The surface our binder covers on bacterial desulfoferrodoxin is mostly loop. One long stretch presents an alanine, a proline and a run of charged residues, with a second loop and a short piece of helix nearby.

Here is the target: MKMRFFKCKHCGKVIAILKETDVPTICCGEEMIEIHAGTTDGAVEKHVPVITTHDNIVEINVGSVAHPMEDKHYIEWIALQSAQGIHIKTLQPGQEPKATFAVVDGNTVNEAYAYCNLHGLWSSK

And here is our starting minibinder, 76 residues long: GIVVESVEELKRLIPRAKKVIIEINGKVAYTNVKENGVFYWDIDDSDYTDEELVKSMESWKKWRGKQKYKFIVEEN

A model of the two together, with the target as the first chain:
């Protein structure tokens, strides 16, 4: 299953849809807009999440070159989709732009996501 | 340029700095160029004060990941 994310253009709220229907999600009086990975002008090497797996640990770094974590410009959250399910870590300015998740034996990693407050959604794919 | 080894050293150097360069794994990753008393970080169009860059270094020094970084000051 592919994760789908939507954003309100007025308040900036971001949601992930667990079950999609034909009824649009309304926020601030308007339909939320689906956001797509890699559609802004941010630097790829600093935004694309990088997945490293070792033993029963999946580590996600954003990106291959660490992204800043400043009050004005930071990675807000990292998500991992795998056979085990969906893991999300929220981040604050000052924290390392990284997430670490424990996984069971035989887990198959599918995709990681990162959301930059200035440059939007990014994906490992 | 001057490799900055501590936050206190950055505080002493930054008032006279023309640039603050951040290297990650031996390569230049970010360049902050000072103009009219504020730095412009090359990843975005936002401006940053001396104090904001010092706070940035304070944060980065606490990180425990595998990436190796240096702050480098270029003076006028």
């Amino acid at each position: 299953m592919k994760m789908r994310f939507f954003k309100c253009k007025h308040c900036g709220k971001v949601i992930a849809i667990l079950k999609e229907t034909d009824v649009p999600t309304i926020c601030c009086g308007e339909e939320m807009i689906e956001i797509h990975a890699g559609t802004t002008d941010g630097a790829v090497e600093k935004h694309v999440p990088v997945i490293t797996t070792h033993d029963n640990i999946v580590e996600i770094n954003v990106g291959s070159v660490a992204h800043p974590m400043e009050d004005k410009h930071y990675i807000e959250w990292i998500a991992l989709q795998s056979a085990q399910g969906i893991h999300i870590k929220t981040l604050q300015p000052g924290q390392e732009p990284k997430a670490t998740f424990a996984v069971v034996d035989g887990n198959t990693v599918n995709e990681a996501y990162a959301y930059c407050n200035l440059h939007g959604l990014w994906s490992s794919k | 340029g001057i490799v900055v080894e501590s936050v206190e050293e950055l505080k002493r150097l930054i008032p006279r700095a023309k640039k603050v360069i951040i290297e990650i794994n031996g390569k230049v990753a970010y360049t902050n160029v000072k103009e009219n008393g504020v730095f412009y970080w090359d990843i975005d169009d936002s401006d940053y004060t001396d104090e904001e860059l010092v706070k940035s270094m304070e944060s980065w020094k606490k990180w425990r990941g595998k990436q190796k970084y240096k702050f480098i000051v270029e003076e006028n």

Every structure and binding outcome that follows is computed, and none has been measured. A script picks mutations in the binder and applies them to the best design so far, which we call the incumbent.

Our first design combines p.Asp44Ser and p.Asp47Gln and, compared with the start, is predicted to reduce affinity sharply. Binder Asp44 normally hydrogen bonds to target His73 and rests against target Leu118, while binder Asp47 holds target Lys72 through a salt bridge and a backbone hydrogen bond. With both negative charges gone, no reliable pose emerges. We cannot say which loss matters more.

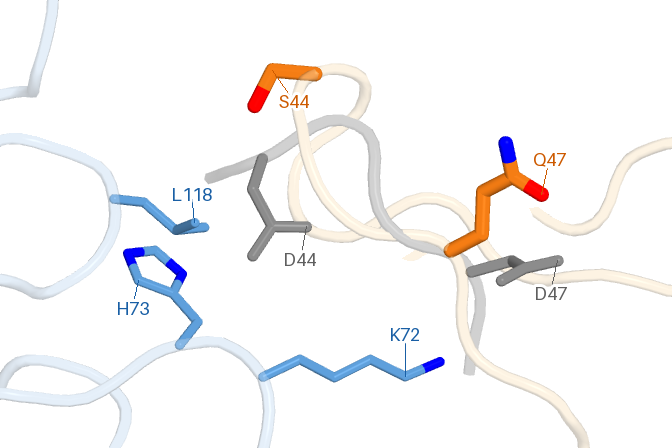
Here are p.Asp44Ser and p.Asp47Gln, with old side chains gray, new ones orange, and target Lys72, His73 and Leu118 blue. These views use one predicted model apiece and draw its polar contacts as dashes; the description keeps to bonds found in a majority of the models.

Checked in silico, p.Lys55Arg looks like a large downgrade. Lys55, on the binder's second helix, forms a salt bridge with target Asp71. Arginine keeps the charge, yet the binder's placement becomes uncertain, which that contact does not explain.

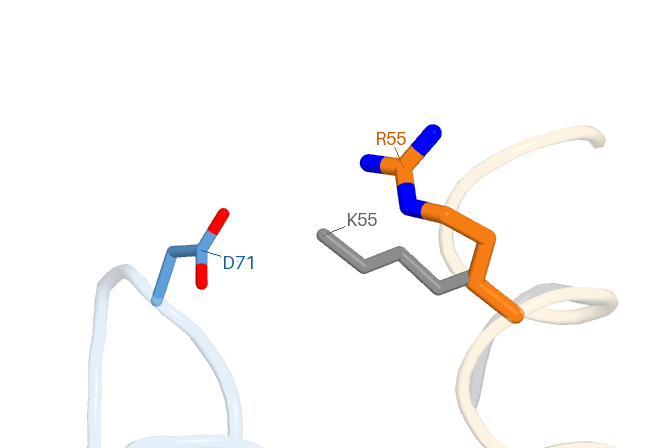
We see p.Lys55Arg overlaid on the earlier pose, with target Asp71.

Introduced together, p.Tyr48Arg and p.Gln67Thr are a major setback for predicted binding. Binder Tyr48 lies against target Glu70, and binder Gln67 hydrogen bonds to the target backbone at Gly63 and Ala66. The variant has no convincing pose. The lost ring, threonine's shorter reach, or both could be responsible.

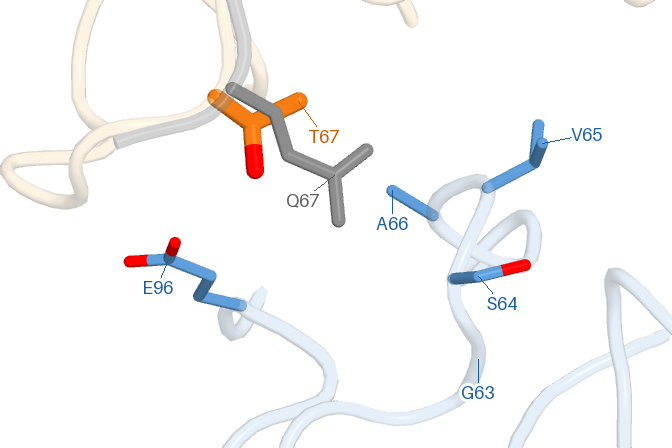
This overlay on the earlier pose shows p.Gln67Thr with target Gly63 through Ala66 and Glu96.

Against the incumbent, p.Tyr30Trp is predicted to weaken affinity greatly. Tyr30, on the binder's second strand, sits against target Lys46 and Pro68 and hydrogen bonds to the backbone of target Ala66. Tryptophan is bulkier and lacks the hydroxyl, which may be why the design finds no clear fit.

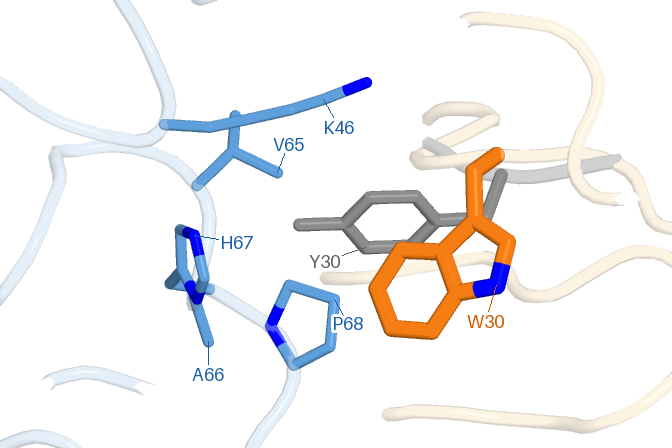
Laid onto the earlier pose, p.Tyr30Trp appears with target Lys46 and Val65 through Pro68.

When we compute p.Ile43Ser, it looks like a steep downgrade. From a binder loop, Ile43 leans on target Pro68 and His73. Small, polar serine probably cannot cover those rings, and the modelled complex becomes unreliable.

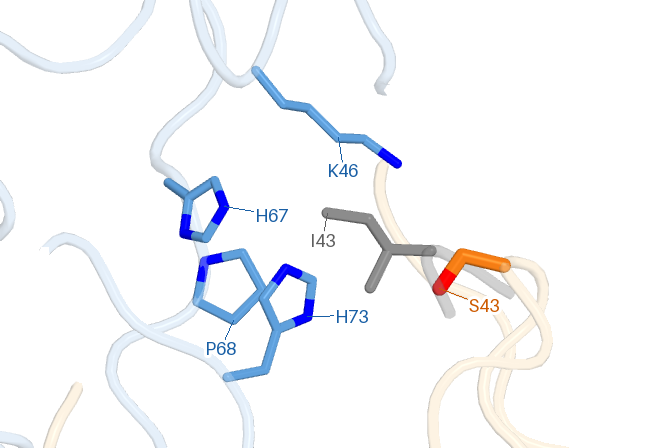
Target Lys46, His67, Pro68 and His73 surround p.Ile43Ser.

In this binder, p.Ser46Gln with p.Arg64Lys is an improvement for predicted binding. On the binder's fourth strand, Ser46 only grazes target Lys72, whereas the longer glutamine lies against both Lys72 and Leu118 of the target. Binder Lys64 keeps the backbone hydrogen bond that arginine makes to target Glu96. The added packing is a plausible cause, though neither mutation is tested alone. Both go forward in the new incumbent.

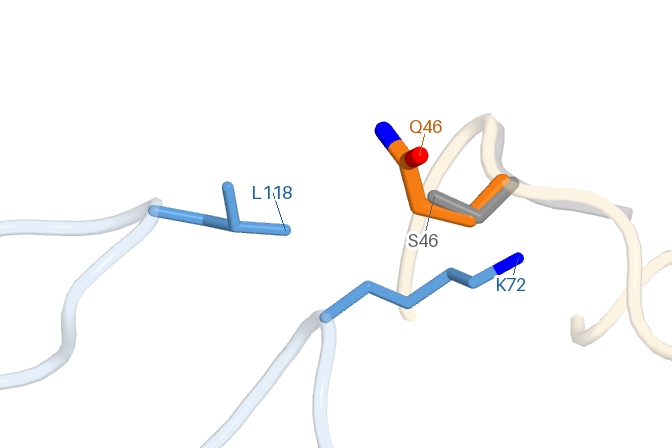
Here is p.Ser46Gln with target Lys72 and Leu118.

Compared with that incumbent, p.Ala29Phe is predicted to lower affinity drastically. Binder Ala29, on the second strand, makes a backbone hydrogen bond to target Lys46. Such a close approach may leave no room for a phenyl ring, and the variant cannot be placed with confidence.

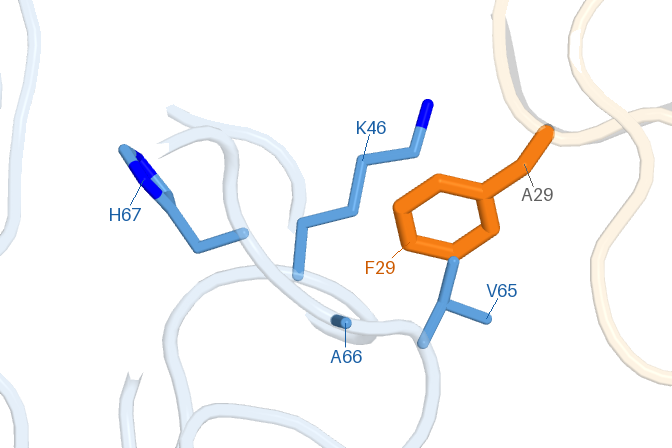
On the earlier pose, we see p.Ala29Phe with target Lys46 and Val65 through His67.

In silico, p.Trp63Ser with p.Lys64Tyr looks like a large downgrade. The binder's loop residue Trp63 spreads across target Met69, Gln95, Glu96 and Pro97 and hydrogen bonds to the backbone of target Gly94. Serine contacts only Glu96. Binder Tyr64 meets target Ala66 but gives up the backbone bond to target Glu96, as does binder Gly65. Binder Ile24 and Ser59 also lose touch with target Val65 and Gly94, respectively, so the pair's effects appear to extend beyond the loop.

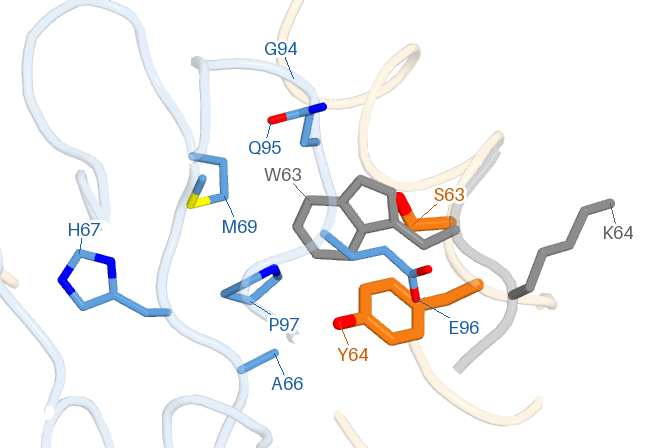
Both p.Trp63Ser and p.Lys64Tyr appear with target Ala66, Met69 and Gly94 through Pro97.

Bringing in p.Ala29Glu and p.Trp63Arg is a severe setback for modelled binding. One puts a charge where the binder makes its backbone bond to target Lys46, and the other replaces the broad ring over target Met69 and Pro97 with a flexible, charged chain. Either could explain why no dependable pose remains.

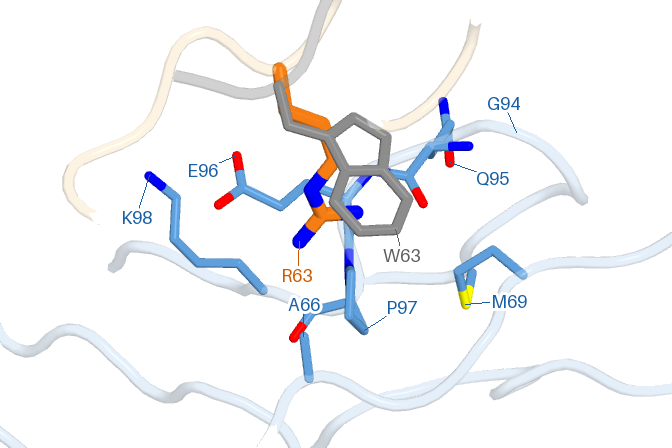
The overlay shows p.Trp63Arg on the earlier pose, with target Ala66, Met69 and Gly94 through Lys98.

The design with p.Asp47Gln and p.Trp60Arg is expected to bind far more weakly than the incumbent. Glutamine cannot reproduce the salt bridge from binder Asp47 to target Lys72. Binder Trp60, in the second helix, only brushes target Ala66, Pro68 and Glu70, though it might support the binder's own fold. The pose is unresolved, and we cannot separate the causes.

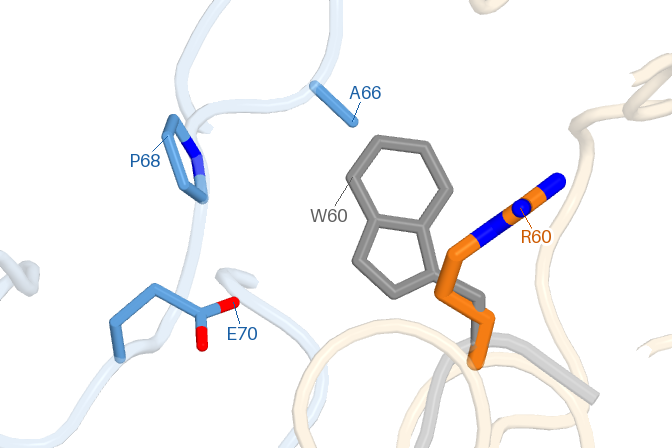
Target Ala66, Pro68 and Glu70 accompany p.Trp60Arg, set on the earlier pose.

Computed together, p.Trp41Tyr and p.Gly65Ala look like a substantial downgrade. Trp41, on the binder's third strand, covers target Pro68 and Glu70. Tyrosine keeps the proline contact and hydrogen bonds to the glutamate. In the binder's loop, however, positions 64 and 65 both lose their backbone bonds to target Glu96, while Trp63 gains packing against target Gly94. The smaller ring or an altered loop may outweigh those gains.

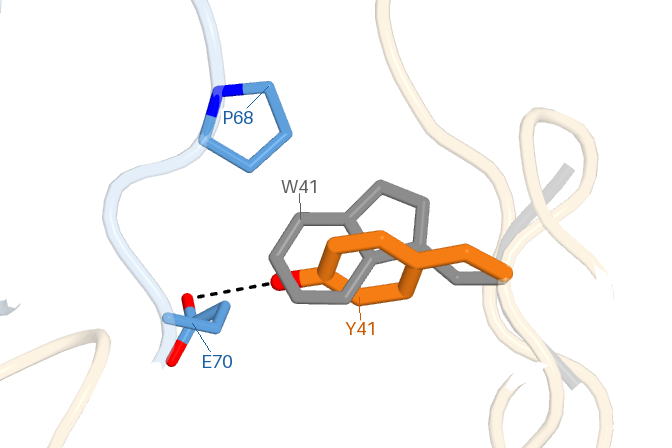
This is p.Trp41Tyr beside target Pro68 and Glu70.

On its own, p.Trp41Arg is a major setback for predicted binding. Arginine could in principle pair with target Glu70, but no credible complex appears. I infer that this site prefers a broad aromatic face against target Pro68.

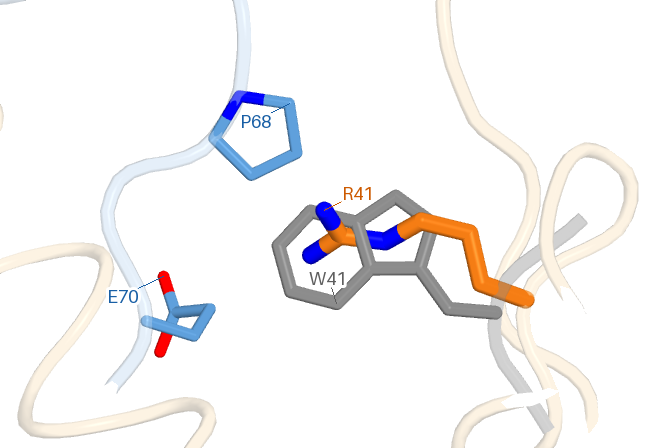
Here p.Trp41Arg is superimposed on the earlier pose, with target Pro68 and Glu70.

Relative to the incumbent, p.Asp44His with p.Gln67Val is predicted to cut affinity sharply. Histidine replaces the binder's compact acid beside target His73, and valine's side chain cannot make glutamine's hydrogen bonds to the target backbone at Gly63, Ser64 and Ala66. Either change might leave the binder without a settled position, as we find here.

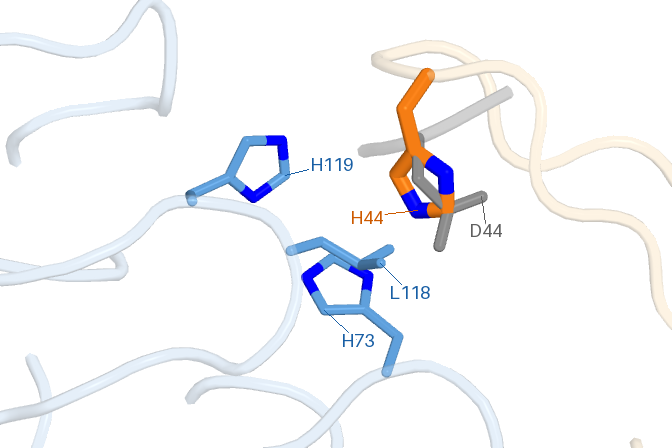
We see p.Asp44His on the earlier pose, with target His73, Leu118 and His119.

Checking p.Tyr30Leu with p.Gln67Val in silico, we get what looks like a large downgrade. Both original side chains hydrogen bond to the backbone of target Ala66, and both replacements are pure hydrocarbon. The pose becomes doubtful, suggesting that greasy contact alone is insufficient along this stretch.

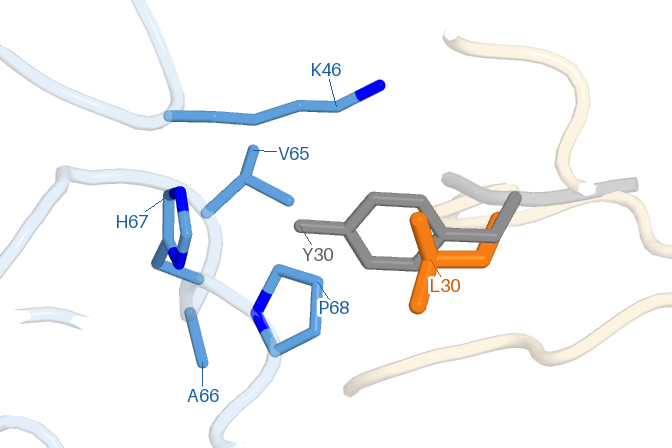
Overlaid on the earlier pose, p.Tyr30Leu sits with target Lys46 and Val65 through Pro68.

Introduced alone, p.Glu52Gln is a serious setback for computed binding. Glu52, on the binder's second helix, forms a salt bridge with target Lys72. Glutamine is nearly the same size but neutral, so the absence of a trustworthy pose points toward the missing charge.

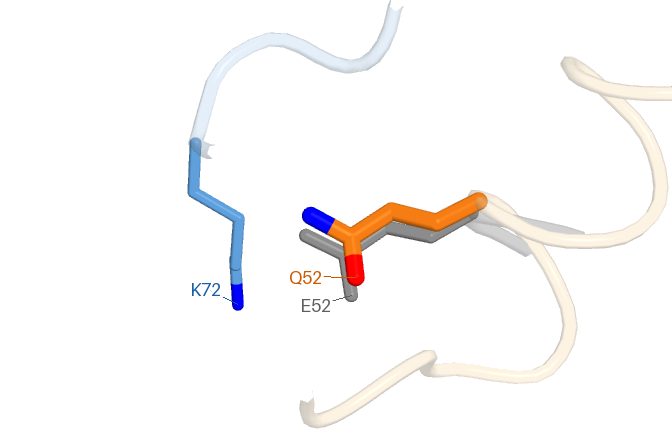
Target Lys72 is drawn with p.Glu52Gln, placed on the earlier pose.

Next, p.Tyr30Arg with p.Glu52Pro is predicted to drop affinity far below the incumbent's. The binder loses the tyrosine ring against target Lys46 and Pro68, along with an acid facing target Lys72. Arginine may also repel Lys46, and proline may distort the binder's helix. No clear binding arrangement emerges.

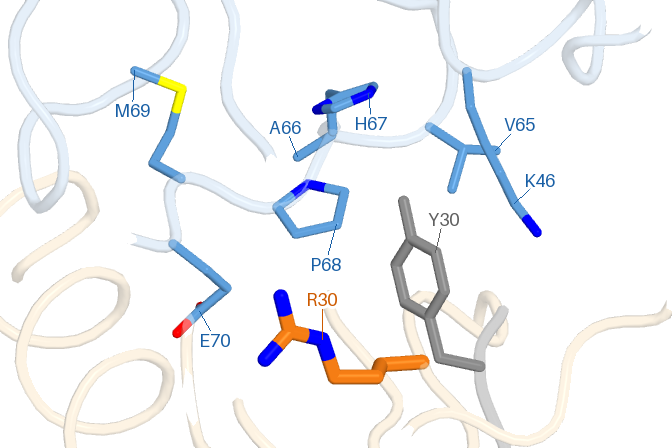
This view sets p.Tyr30Arg on the earlier pose, with target Lys46 and Val65 through Glu70.

Checked in silico, p.Gly65Tyr looks like an upgrade. Glycine in this binder loop makes a backbone hydrogen bond to target Glu96. Tyrosine instead rests on target Ala66 and hydrogen bonds to its backbone, and binder Lys66 gains a salt bridge with target Glu59. In exchange, binder Lys64 loses its bond to target Glu96, and binder Gln67 loses its packing against target Val65 and its bond to target Ala66. The new contacts apparently outweigh the old, and this design becomes the incumbent.

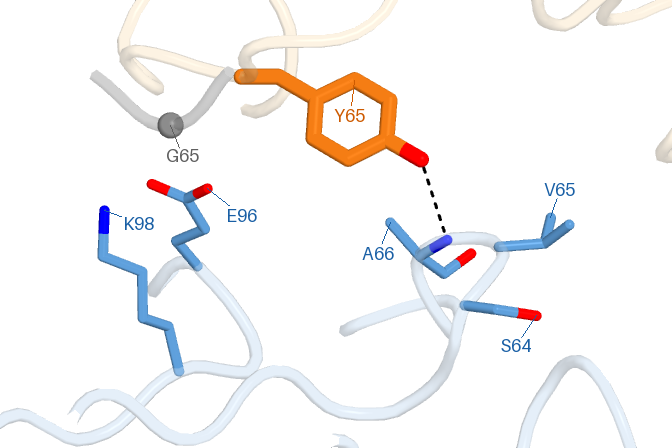
Here is p.Gly65Tyr with target Ser64 through Ala66, Glu96 and Lys98.

Added to that binder, p.Asp44Tyr is a large setback for predicted binding. The space that binder Asp44 occupies beside target His73 and Leu118 may be too tight for tyrosine, or may favor an acid. The variant has no reliable placement.

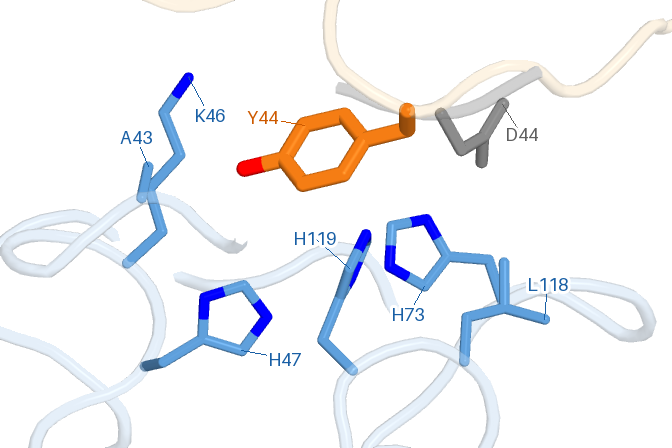
Target Lys46, His47, His73, Leu118 and His119 frame p.Asp44Tyr.

Compared with the incumbent, p.Gln67Asn is predicted to reduce affinity, a plain loss rather than a drastic one. Binder Gln67 hydrogen bonds to the backbone of target Ser64. Asparagine, a carbon shorter, only skims target Ser64 and Ala66, and binder Tyr65 also loses its hold on Ala66. Glutamine's reach probably helps position the loop.

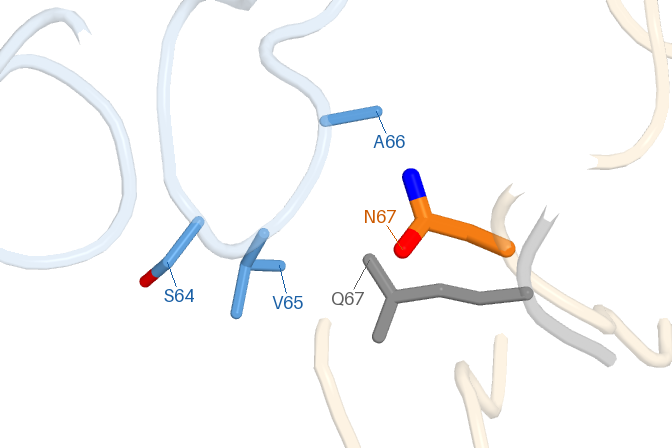
We see p.Gln67Asn with target Ser64, Val65 and Ala66.

Our best design therefore carries p.Ser46Gln, p.Arg64Lys and p.Gly65Tyr. Its interface is confidently modelled, and it is predicted to bind far better than the start.

Here is its sequence: GIVVESVEELKRLIPRAKKVIIEINGKVAYTNVKENGVFYWDIDDQDYTDEELVKSMESWKKWKYKQKYKFIVEEN

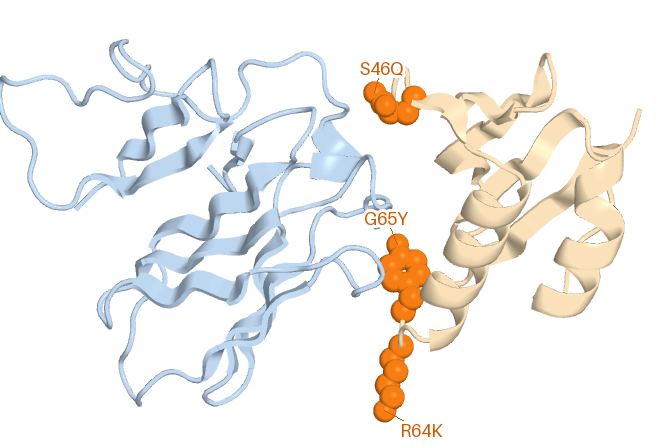
The whole final complex shows the target in pale blue and the binder in pale orange, with side chains changed from the start as orange spheres.

So what does this target want? Around target Pro68, the predictions favor binder Tyr30, Trp41 and Ile43, which supply nonpolar cover and a hydroxyl for the target backbone, with a small Ala29 alongside. They favor a compact Asp44 in the binder at target His73, and acids facing target Lys72, where the case for binder Glu52 is cleaner than for Asp47, which never changes alone. Binder Gln46 adds packing there, although its predicted benefit is seen only together with binder Lys64.

In the binder's loop after the second helix, the predictions favor Tyr65 against target Ala66, the full length of Gln67 and, judging from paired mutations, the broad ring of Trp63 over target Met69 and Gly94 through Pro97. They also prefer lysine to arginine at binder position 55, even though its salt bridge is absent from the final interface. What they disfavor is neutralizing the binder's interface acids, putting bulky rings at its positions 29 and 44, or trading its interface aromatics for arginine.